Client: One lysine stands out at this site, projecting from a target helix among the antibody's aspartates and phenylalanines. The target is acylphosphatase from Caldivirga maquilingensis: MGSGVRVRVIVKGIVQGVGFRSFIRRHATALGLTGYVRNLPDGESVEIVVSGPEDRVNELIKLAKRGPPAAVVDSVEVEPYEGVEDFTGFSVRYD

The starting Fv is: VH: QVQLQQSGPRLVRPSQTLSLTCAISGDSVSARYVSWSWIRQSPSRGLEWLGRTDVYLFFDNDYAVSVKSRITVNPDTSRNQFTLQLNSVTPEDTALYYCAREPLKPHESGFNYWGQGTLVTVSS VL: QSALTQPASVSGSPGQSITISCTGTSSDVRYVKYVTWYQQHPDKAPKVLLYYVNKRASGVSSRFSGSKSGNTASLTISGLQAEDQADYHCSSPGRSFTIVFGGGTKLTVL

Backbone model:
Amino acid sequence: MGSGVRVRVIVKGIVQGVGFRSFIRRHATALGLTGYVRNLPDGESVEIVVSGPEDRVNELIKLAKRGPPAAVVDSVEVEPYEGVEDFTGFSVRYD
Amino acid sequence: QVQLQQSGPRLVRPSQTLSLTCAISGDSVSARYVSWSWIRQSPSRGLEWLGRTDVYLFFDNDYAVSVKSRITVNPDTSRNQFTLQLNSVTPEDTALYYCAREPLKPHESGFNYWGQGTLVTVSS
Amino acid sequence: QSALTQPASVSGSPGQSITISCTGTSSDVRYVKYVTWYQQHPDKAPKVLLYYVNKRASGVSSRFSGSKSGNTASLTISGLQAEDQADYHCSSPGRSFTIVFGGGTKLTVL
């Protein structure tokens, strides 16, 4: 098994109301990753918290940079996730 | 601790390729959650971001629209450096060129380490 | 043309407060909220002062503060000192993973 990572990813742009969260959940689930995706209150950002094998996490982040067809992704920020929550699947969350 | 050391010619003729190198110490060109950029500065345009390379995460480059057709940024992991190539230069490309480190972390945003700068003149 | 507009120059006397603006065009208003401010002394590379509008970089004096109103981000320097004389630049993410810089502002301390 490859080493696992846990990261917080912030995607900025025209990324809310364009199917972005569904896109991320679908791909994260297919990659066997756990965590969540949610819209941030600023109307311009999506937060992804994701855990799993490093190569699969990186693949999800590459997909996030592209986004679904209706999205316009302007930047992606990544940092280690320092929370203590364990995830059993990948879900969409609300504020 | 992180140091960026630039090298390359100071004079380039019109229509030629401008090539600069940025050697990295105290970090890796393939470091996680970091990208590496070229930025230039002139009196008429101020600071102008040209492009970046991301070796670890995205394995691709992003370029400013104004130079996108002429620019390439290449990482070299074996030498721990990255290069700028700007093709078909004109006198409008005369500027002070910087390389810079860009963290992708939300709490370290901005270009936090810069090379010393290389003044490149494009002239016949 | 730059999507971020700064005044070419501002001036102030020691001890005063001054403000430098960074204004986005209407098409790029959403990016003004992510503004980074740089200080650049003559013959030196720029240094990060603030990021995300109002977060101070490590080691930066609390005399430097940032704010945003509408499509304008502002850098305020209180208690102006001689060493604050420098060029100041704002930047923000642009479209499609680009970075945009403002034109820069020369601050003169009288």

Consultant: That lysine is target K65. Numbering runs sequentially along each chain, with no antibody scheme; binder residues are marked VH or VL, and unmarked ones are the target's. Nothing here is measured in a lab: structures and outcomes alike are computed.

Client: The first trial pairs VL Y52->N with VL F97->E. The tyrosine lies against K12 and hydrogen-bonds to E77, while the phenylalanine, in CDR-L3, covers K65 and the strand from V73 to V76. Is this variant predicted to be the better binder?

Consultant: No, it is predicted far worse than the start, with no reliable bound arrangement. A glutamate beside D74 may be repelled, but either lost ring could be responsible.

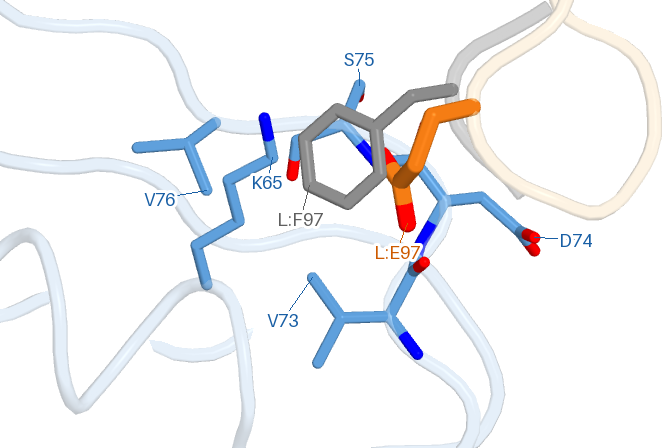
VL F97->E overlaid on the starting pose by K65 and V73 to V76, with the old side chain gray, the new one orange and target residues blue. Throughout, dashed lines are the polar contacts of just the one model drawn; the description keeps to bonds found in a majority of the models.

Client: Next come VL G94->H, where the glycine grazes D74, and VL F97->K. Which bin: stronger binder, weaker binder or no change?

Consultant: Much weaker than the start, by prediction, and the antibody cannot be placed with confidence. A positive charge might seem to suit D74, but lysine probably cannot replace a flat ring's packing. The histidine may also crowd the loop.

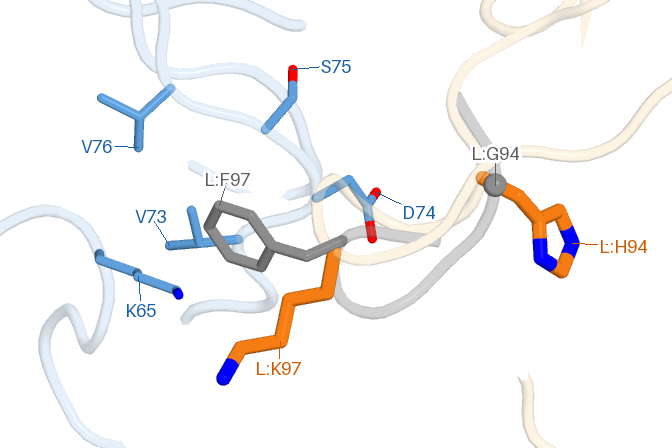
VL F97->K and VL G94->H overlaid on the starting pose, with K65 and V73 to V76.

Client: Take VL Y31->R, VL S96->G and VL F97->N. The tyrosine has no lasting target contact, and the serine only brushes V73 and D74, beside the phenylalanine's patch. Is binding diminished?

Consultant: Yes, predicted binding is greatly diminished from the start. There are no trustworthy new contacts to read, though a small polar amide seems a poor stand-in for the ring.

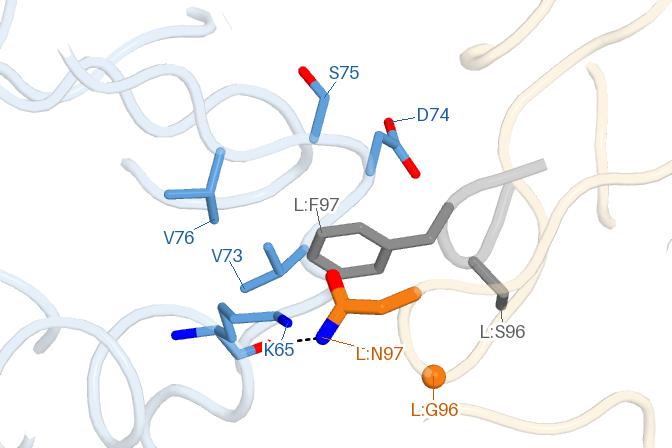
VL F97->N and VL S96->G beside K65 and V73 to V76.

Client: VL R30 touches I14 and forms a salt bridge with D74. Frankly, is VL R30->D with VL F97->N bad news?

Consultant: Yes, modelled binding suffers badly against the start, and no convincing complex emerges. Reversing the charge could turn attraction to D74 into repulsion, on top of losing the ring.

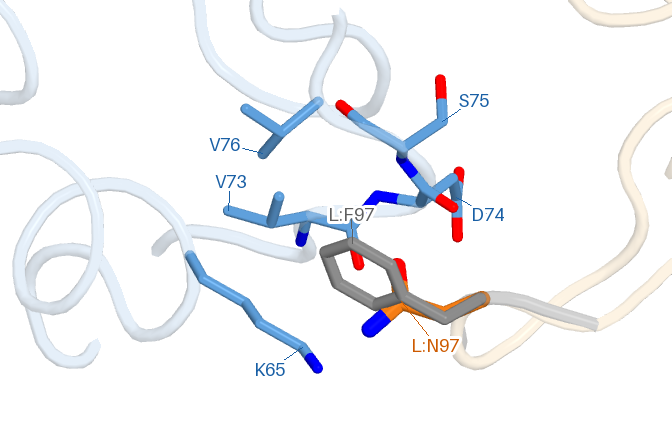
VL F97->N superimposed on the starting pose near K65 and V73 to V76.

Client: Does VL S96->G alone, removing that light touch on V73 and D74, improve binding?

Consultant: Yes, it is a predicted improvement on the start and becomes the current lead. The glycine makes no steady contact, but VL P93 now rests against D74. Perhaps a more flexible backbone lets the loop settle better. This also suggests that the glycine is not what harms the earlier triple variant.

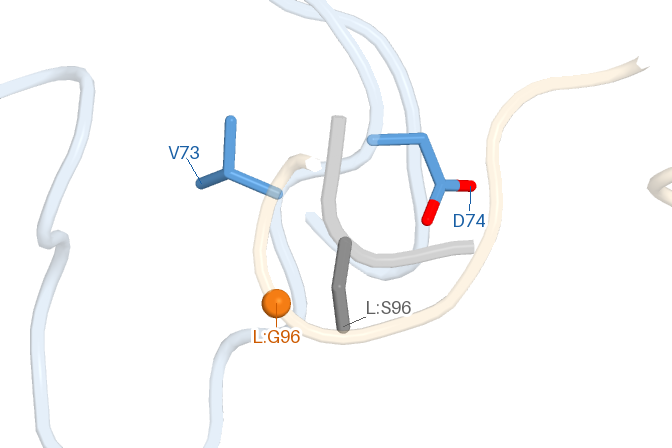
VL S96->G next to V73 and D74.

Client: In that lead, VH Y56 hydrogen-bonds to E54 and leans on N58, and VH L104 pairs backbone to backbone with V78. What happens to affinity with VH Y56->F, VH L104->D and VL F97->Y?

Consultant: Predicted affinity falls steeply, leaving the pose uncertain. One hydroxyl is taken from E54, another is added to a possibly snug patch, and an acid arrives near E77 and E79. Any of these could contribute.

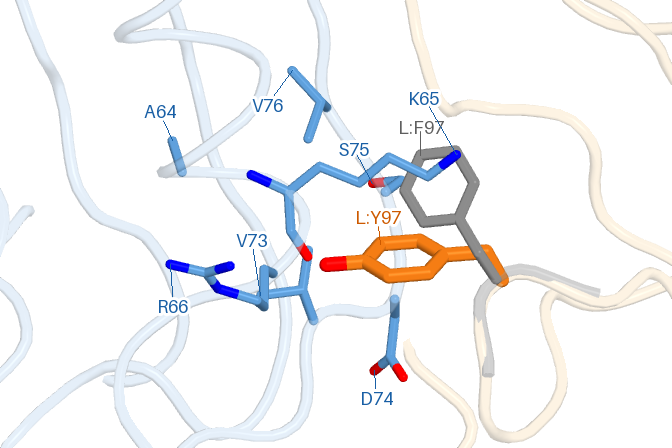
VL F97->Y overlaid on the lead's pose, with A64 to R66 and V73 to V76.

Client: Now VH Y56->T, VL Y34->Q and VL F97->E. VL Y34 lies against K12 and hydrogen-bonds to E44. Is this predicted to bind better?

Consultant: No, it is predicted far worse than the current lead, without a dependable pose. Stripping aromatic rings from separate parts of the interface probably removes too much packing.

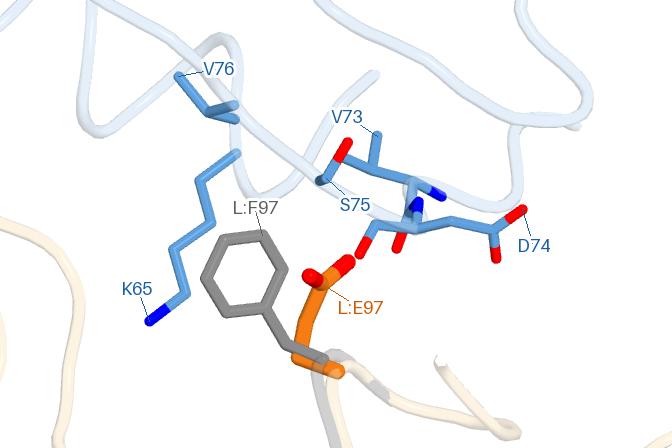
VL F97->E superimposed on the lead's pose by K65 and V73 to V76.

Client: VH F58 sits against I61, K62, K65 and V76; VH K105 skims V78; VH P106 rests on E77 and E79. How would you sort VH F58->K, VH K105->T and VH P106->I together: stronger, weaker or unchanged?

Consultant: Far weaker than the lead in the prediction, with no settled binding mode. The new lysine may be repelled by K62 and K65, and losing the proline could loosen CDR-H3.

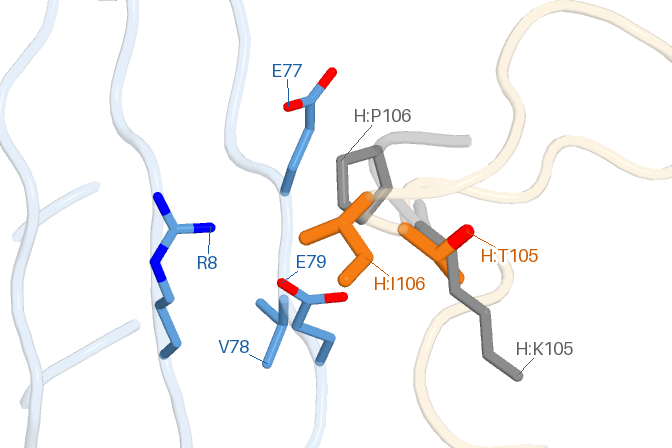
VH P106->I and VH K105->T overlaid on the lead's pose, with R8 and E77 to V78 and E79.

Client: At two of those same positions, is binding diminished by VH F58->L with VH K105->T?

Consultant: Yes, computed binding is sharply diminished, and the placement is again unreliable. Leucine stays hydrophobic but may cover the helix less well in this background. The two substitutions are not separated, though.

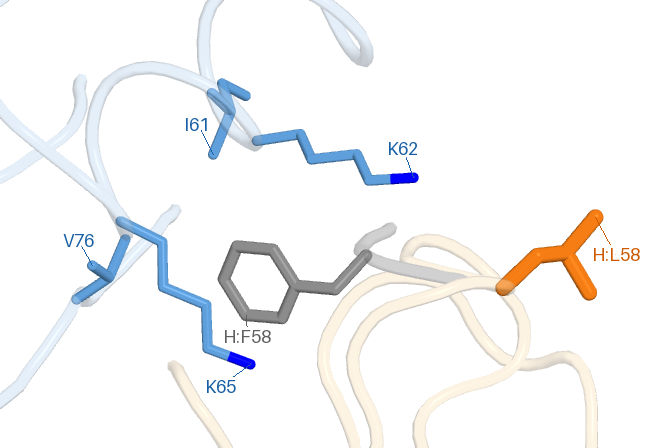
VH F58->L overlaid on the lead's pose among I61, K62, K65 and V76.

Client: Neighbouring VH L57 touches N58 and I61. Is VH L57->F with VH F58->Y bad news for binding?

Consultant: Yes, predicted binding suffers relative to the lead. VH F57 keeps those contacts and reaches V78, VH Y33 gains E79 and P80, and VH F59 meets K62. However, VH Y58 retains only K65, and VH D60 loses its salt bridge to that lysine. The losses apparently outweigh the gains.

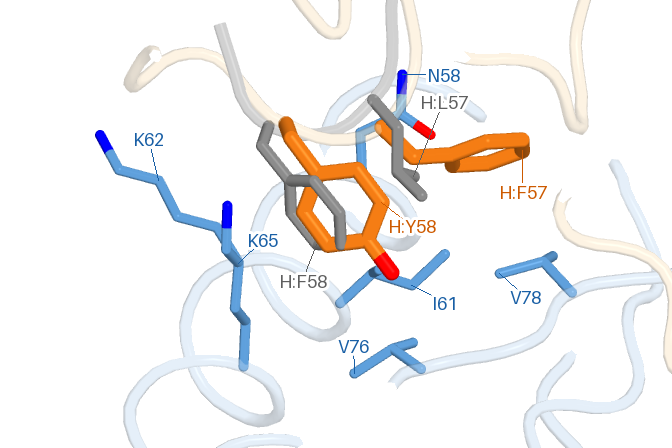
VH F58->Y and VH L57->F with N58, I61, K62, K65, V76 and V78.

Client: VH Y56->F, VH F58->L and VL F97->N alter the rings facing E54, I61 and the D74 strand, respectively. Is that an improvement?

Consultant: No, it is a large predicted regression, with no credible pose to inspect. VH F58 and VL F97 both touch K65 and V76, so shrinking them together may leave that patch poorly covered.

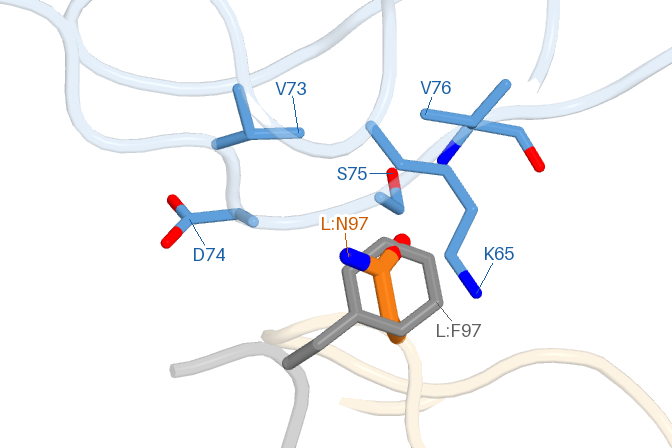
VL F97->N beside K65 and V73 to V76.

Client: What happens to affinity with VH K105->T and VH S109->K? In the lead, that lysine just reaches V78 and the serine has no stable contact.

Consultant: Predicted affinity rises greatly, and both substitutions join VL G96 in the current lead. VH K109 forms a salt bridge with E77, while VH T105 still only skims V78. VL R30 leaves I14, and VL P93 leaves D74. The new charge pair on this acidic strand is the likeliest explanation, although neither substitution is tested alone.

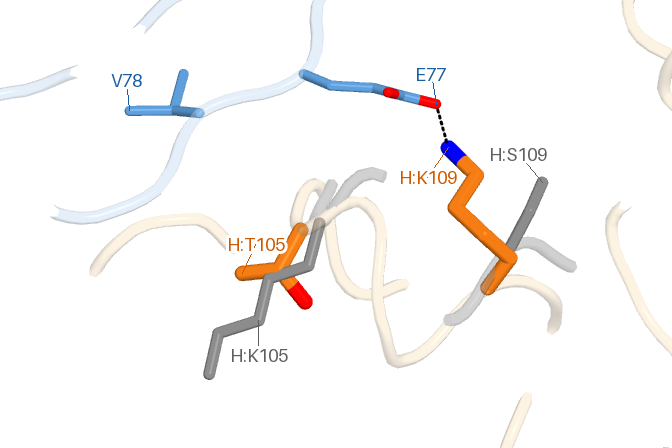
VH S109->K and VH K105->T near E77 and V78.

Client: Next are VH Y33->F, VH Y56->F and VH L104->Q. Here VH Y33 touches V78, VH Y56 hydrogen-bonds to E54 and N58, and VH L104 bonds to the V78 backbone. Is the variant predicted to be better?

Consultant: No, it is predicted worse than the new lead. VH F33 spreads over V7 and V78 to P80, and VH Q104 keeps the backbone bond. VH F56 has a backbone hydrogen bond with N58 but no bond to E54, and some packing on I61, K62 and D74 disappears elsewhere. The missing hydroxyl at E54 is one plausible cause.

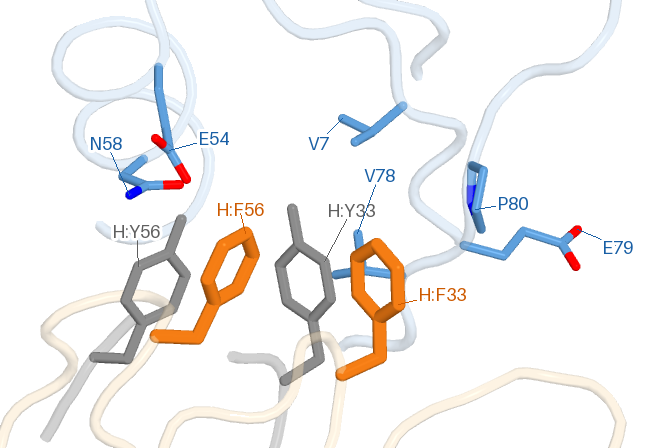
VH Y33->F and VH Y56->F with V7, E54, N58 and V78 to P80.

Client: Consider VH F58->L, VH H107->S and VL G96->R. The phenylalanine still covers I61, K62, K65 and V76, the histidine grazes E79, and the glycine now has a backbone hydrogen bond to D74. Stronger, weaker or no change?

Consultant: Stronger, by prediction, so all three enter the current lead. VL R96 keeps the D74 bond and adds packing against V72. VH L58 makes only a backbone hydrogen bond with K62, while VH F59 takes over the packing on I61, K62 and K65. VH D60 loses its salt bridge to K65.

VH L58 with VH T105 fares badly in the earlier background, so context seems to matter. Added contacts elsewhere may let the loop rearrange, but no single substitution can take the credit.

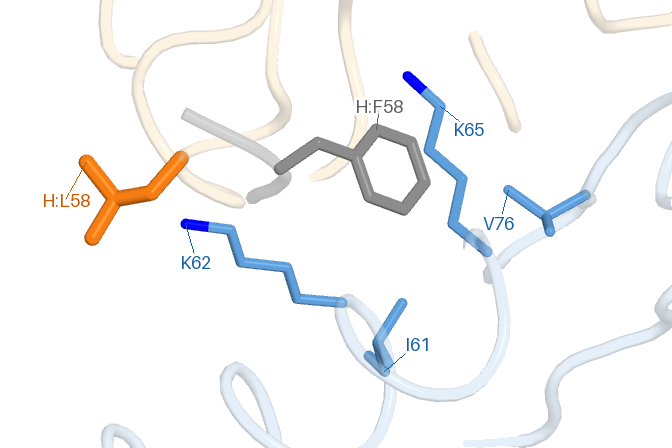
VH F58->L among I61, K62, K65 and V76.

Client: VH R32 forms a salt bridge with E54. Is binding diminished by VH R32->Y?

Consultant: Yes, it is predicted to drop below the current lead. The tyrosine lies against E54 and hydrogen-bonds to N58, but VH Y56 and VH L57 lose their packing on N58, and VH L58 loses its K62 bond. The ring probably sacrifices a useful charge pair while displacing its neighbours.

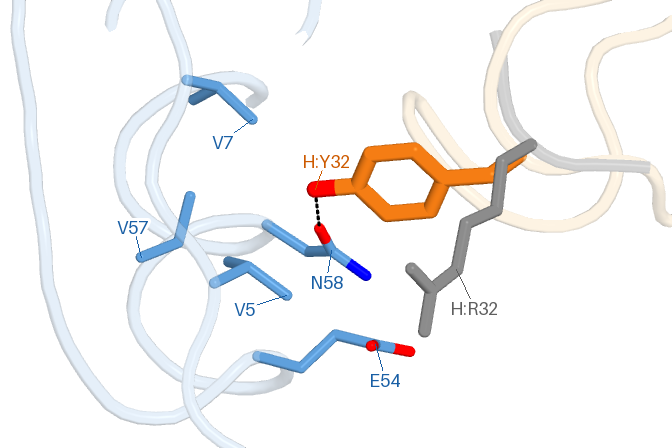
VH R32->Y with V5, V7, E54, V57 and N58.

Client: And are VH Y56->F, VH K109->P and VL K33->G bad news? The tyrosine hydrogen-bonds to E54, and the lysines pair with E77 and E44, respectively.

Consultant: Yes, expected binding suffers against the lead. VH F56 still packs but loses the hydrogen bond, and neither the proline nor the glycine holds a contact. VL Y34 also lets go of E44, and VH F59 of V76, though VH Y33 gains V7. Losing polar partners for those glutamates probably explains the decline.

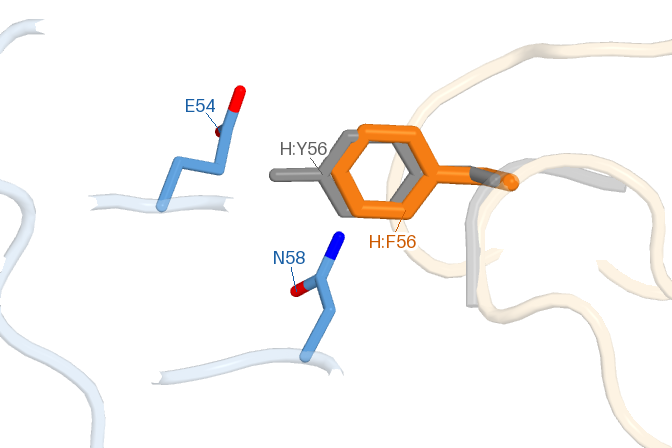
VH Y56->F beside E54 and N58.

Client: Which design ranks highest overall?

Consultant: The current lead, predicted to bind far better than the start. It carries VH F58->L, VH K105->T, VH H107->S, VH S109->K and, by way of glycine, VL S96->R. Its sequence is: VH: QVQLQQSGPRLVRPSQTLSLTCAISGDSVSARYVSWSWIRQSPSRGLEWLGRTDVYLLFDNDYAVSVKSRITVNPDTSRNQFTLQLNSVTPEDTALYYCAREPLTPSEKGFNYWGQGTLVTVSS VL: QSALTQPASVSGSPGQSITISCTGTSSDVRYVKYVTWYQQHPDKAPKVLLYYVNKRASGVSSRFSGSKSGNTASLTISGLQAEDQADYHCSSPGRRFTIVFGGGTKLTVL

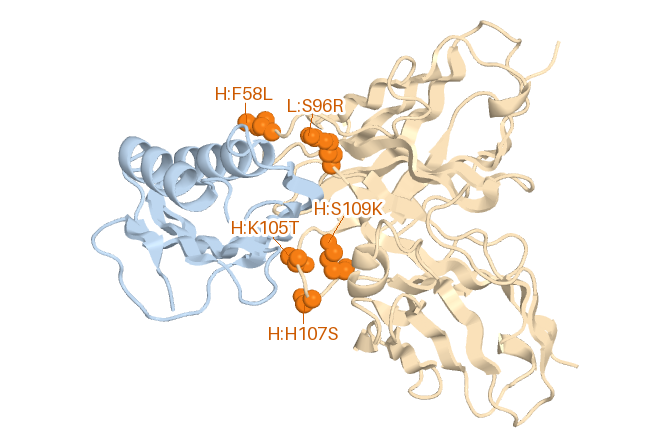
The final complex, with the target pale blue, the binder pale orange and side chains that differ from the start as orange spheres.

Client: So what does this target want from a binder?

Consultant: The predictions favor aromatic packing around K65 and V76, supplied by VL F97 along the strand and a CDR-H2 phenylalanine on the helix, either VH F58 or VH F59 depending on context. Every variant replacing VL F97 ranks far lower, even with tyrosine, although each carries other substitutions too.

Around that patch, they favor positive charges and hydrogen-bond donors facing the glutamates: VH R32 and VH Y56 at E54, VH K109 and VL Y52 at E77, and VL K33 and VL Y34 at E44. Of these, only VH R32 is tested alone. Backbone bonds from VH L104 to V78 and from CDR-L3 to D74 hold the strand, with VH P106 packed alongside. At VL position 96, glycine is preferred to serine, and arginine suits the best combination.

They disfavor trading interface rings for charged or small polar side chains, and combinations that remove the VH Y56 hydroxyl or put acids near the acidic strand. Extra packing is no guarantee of better predicted binding when it costs a glutamate its partner.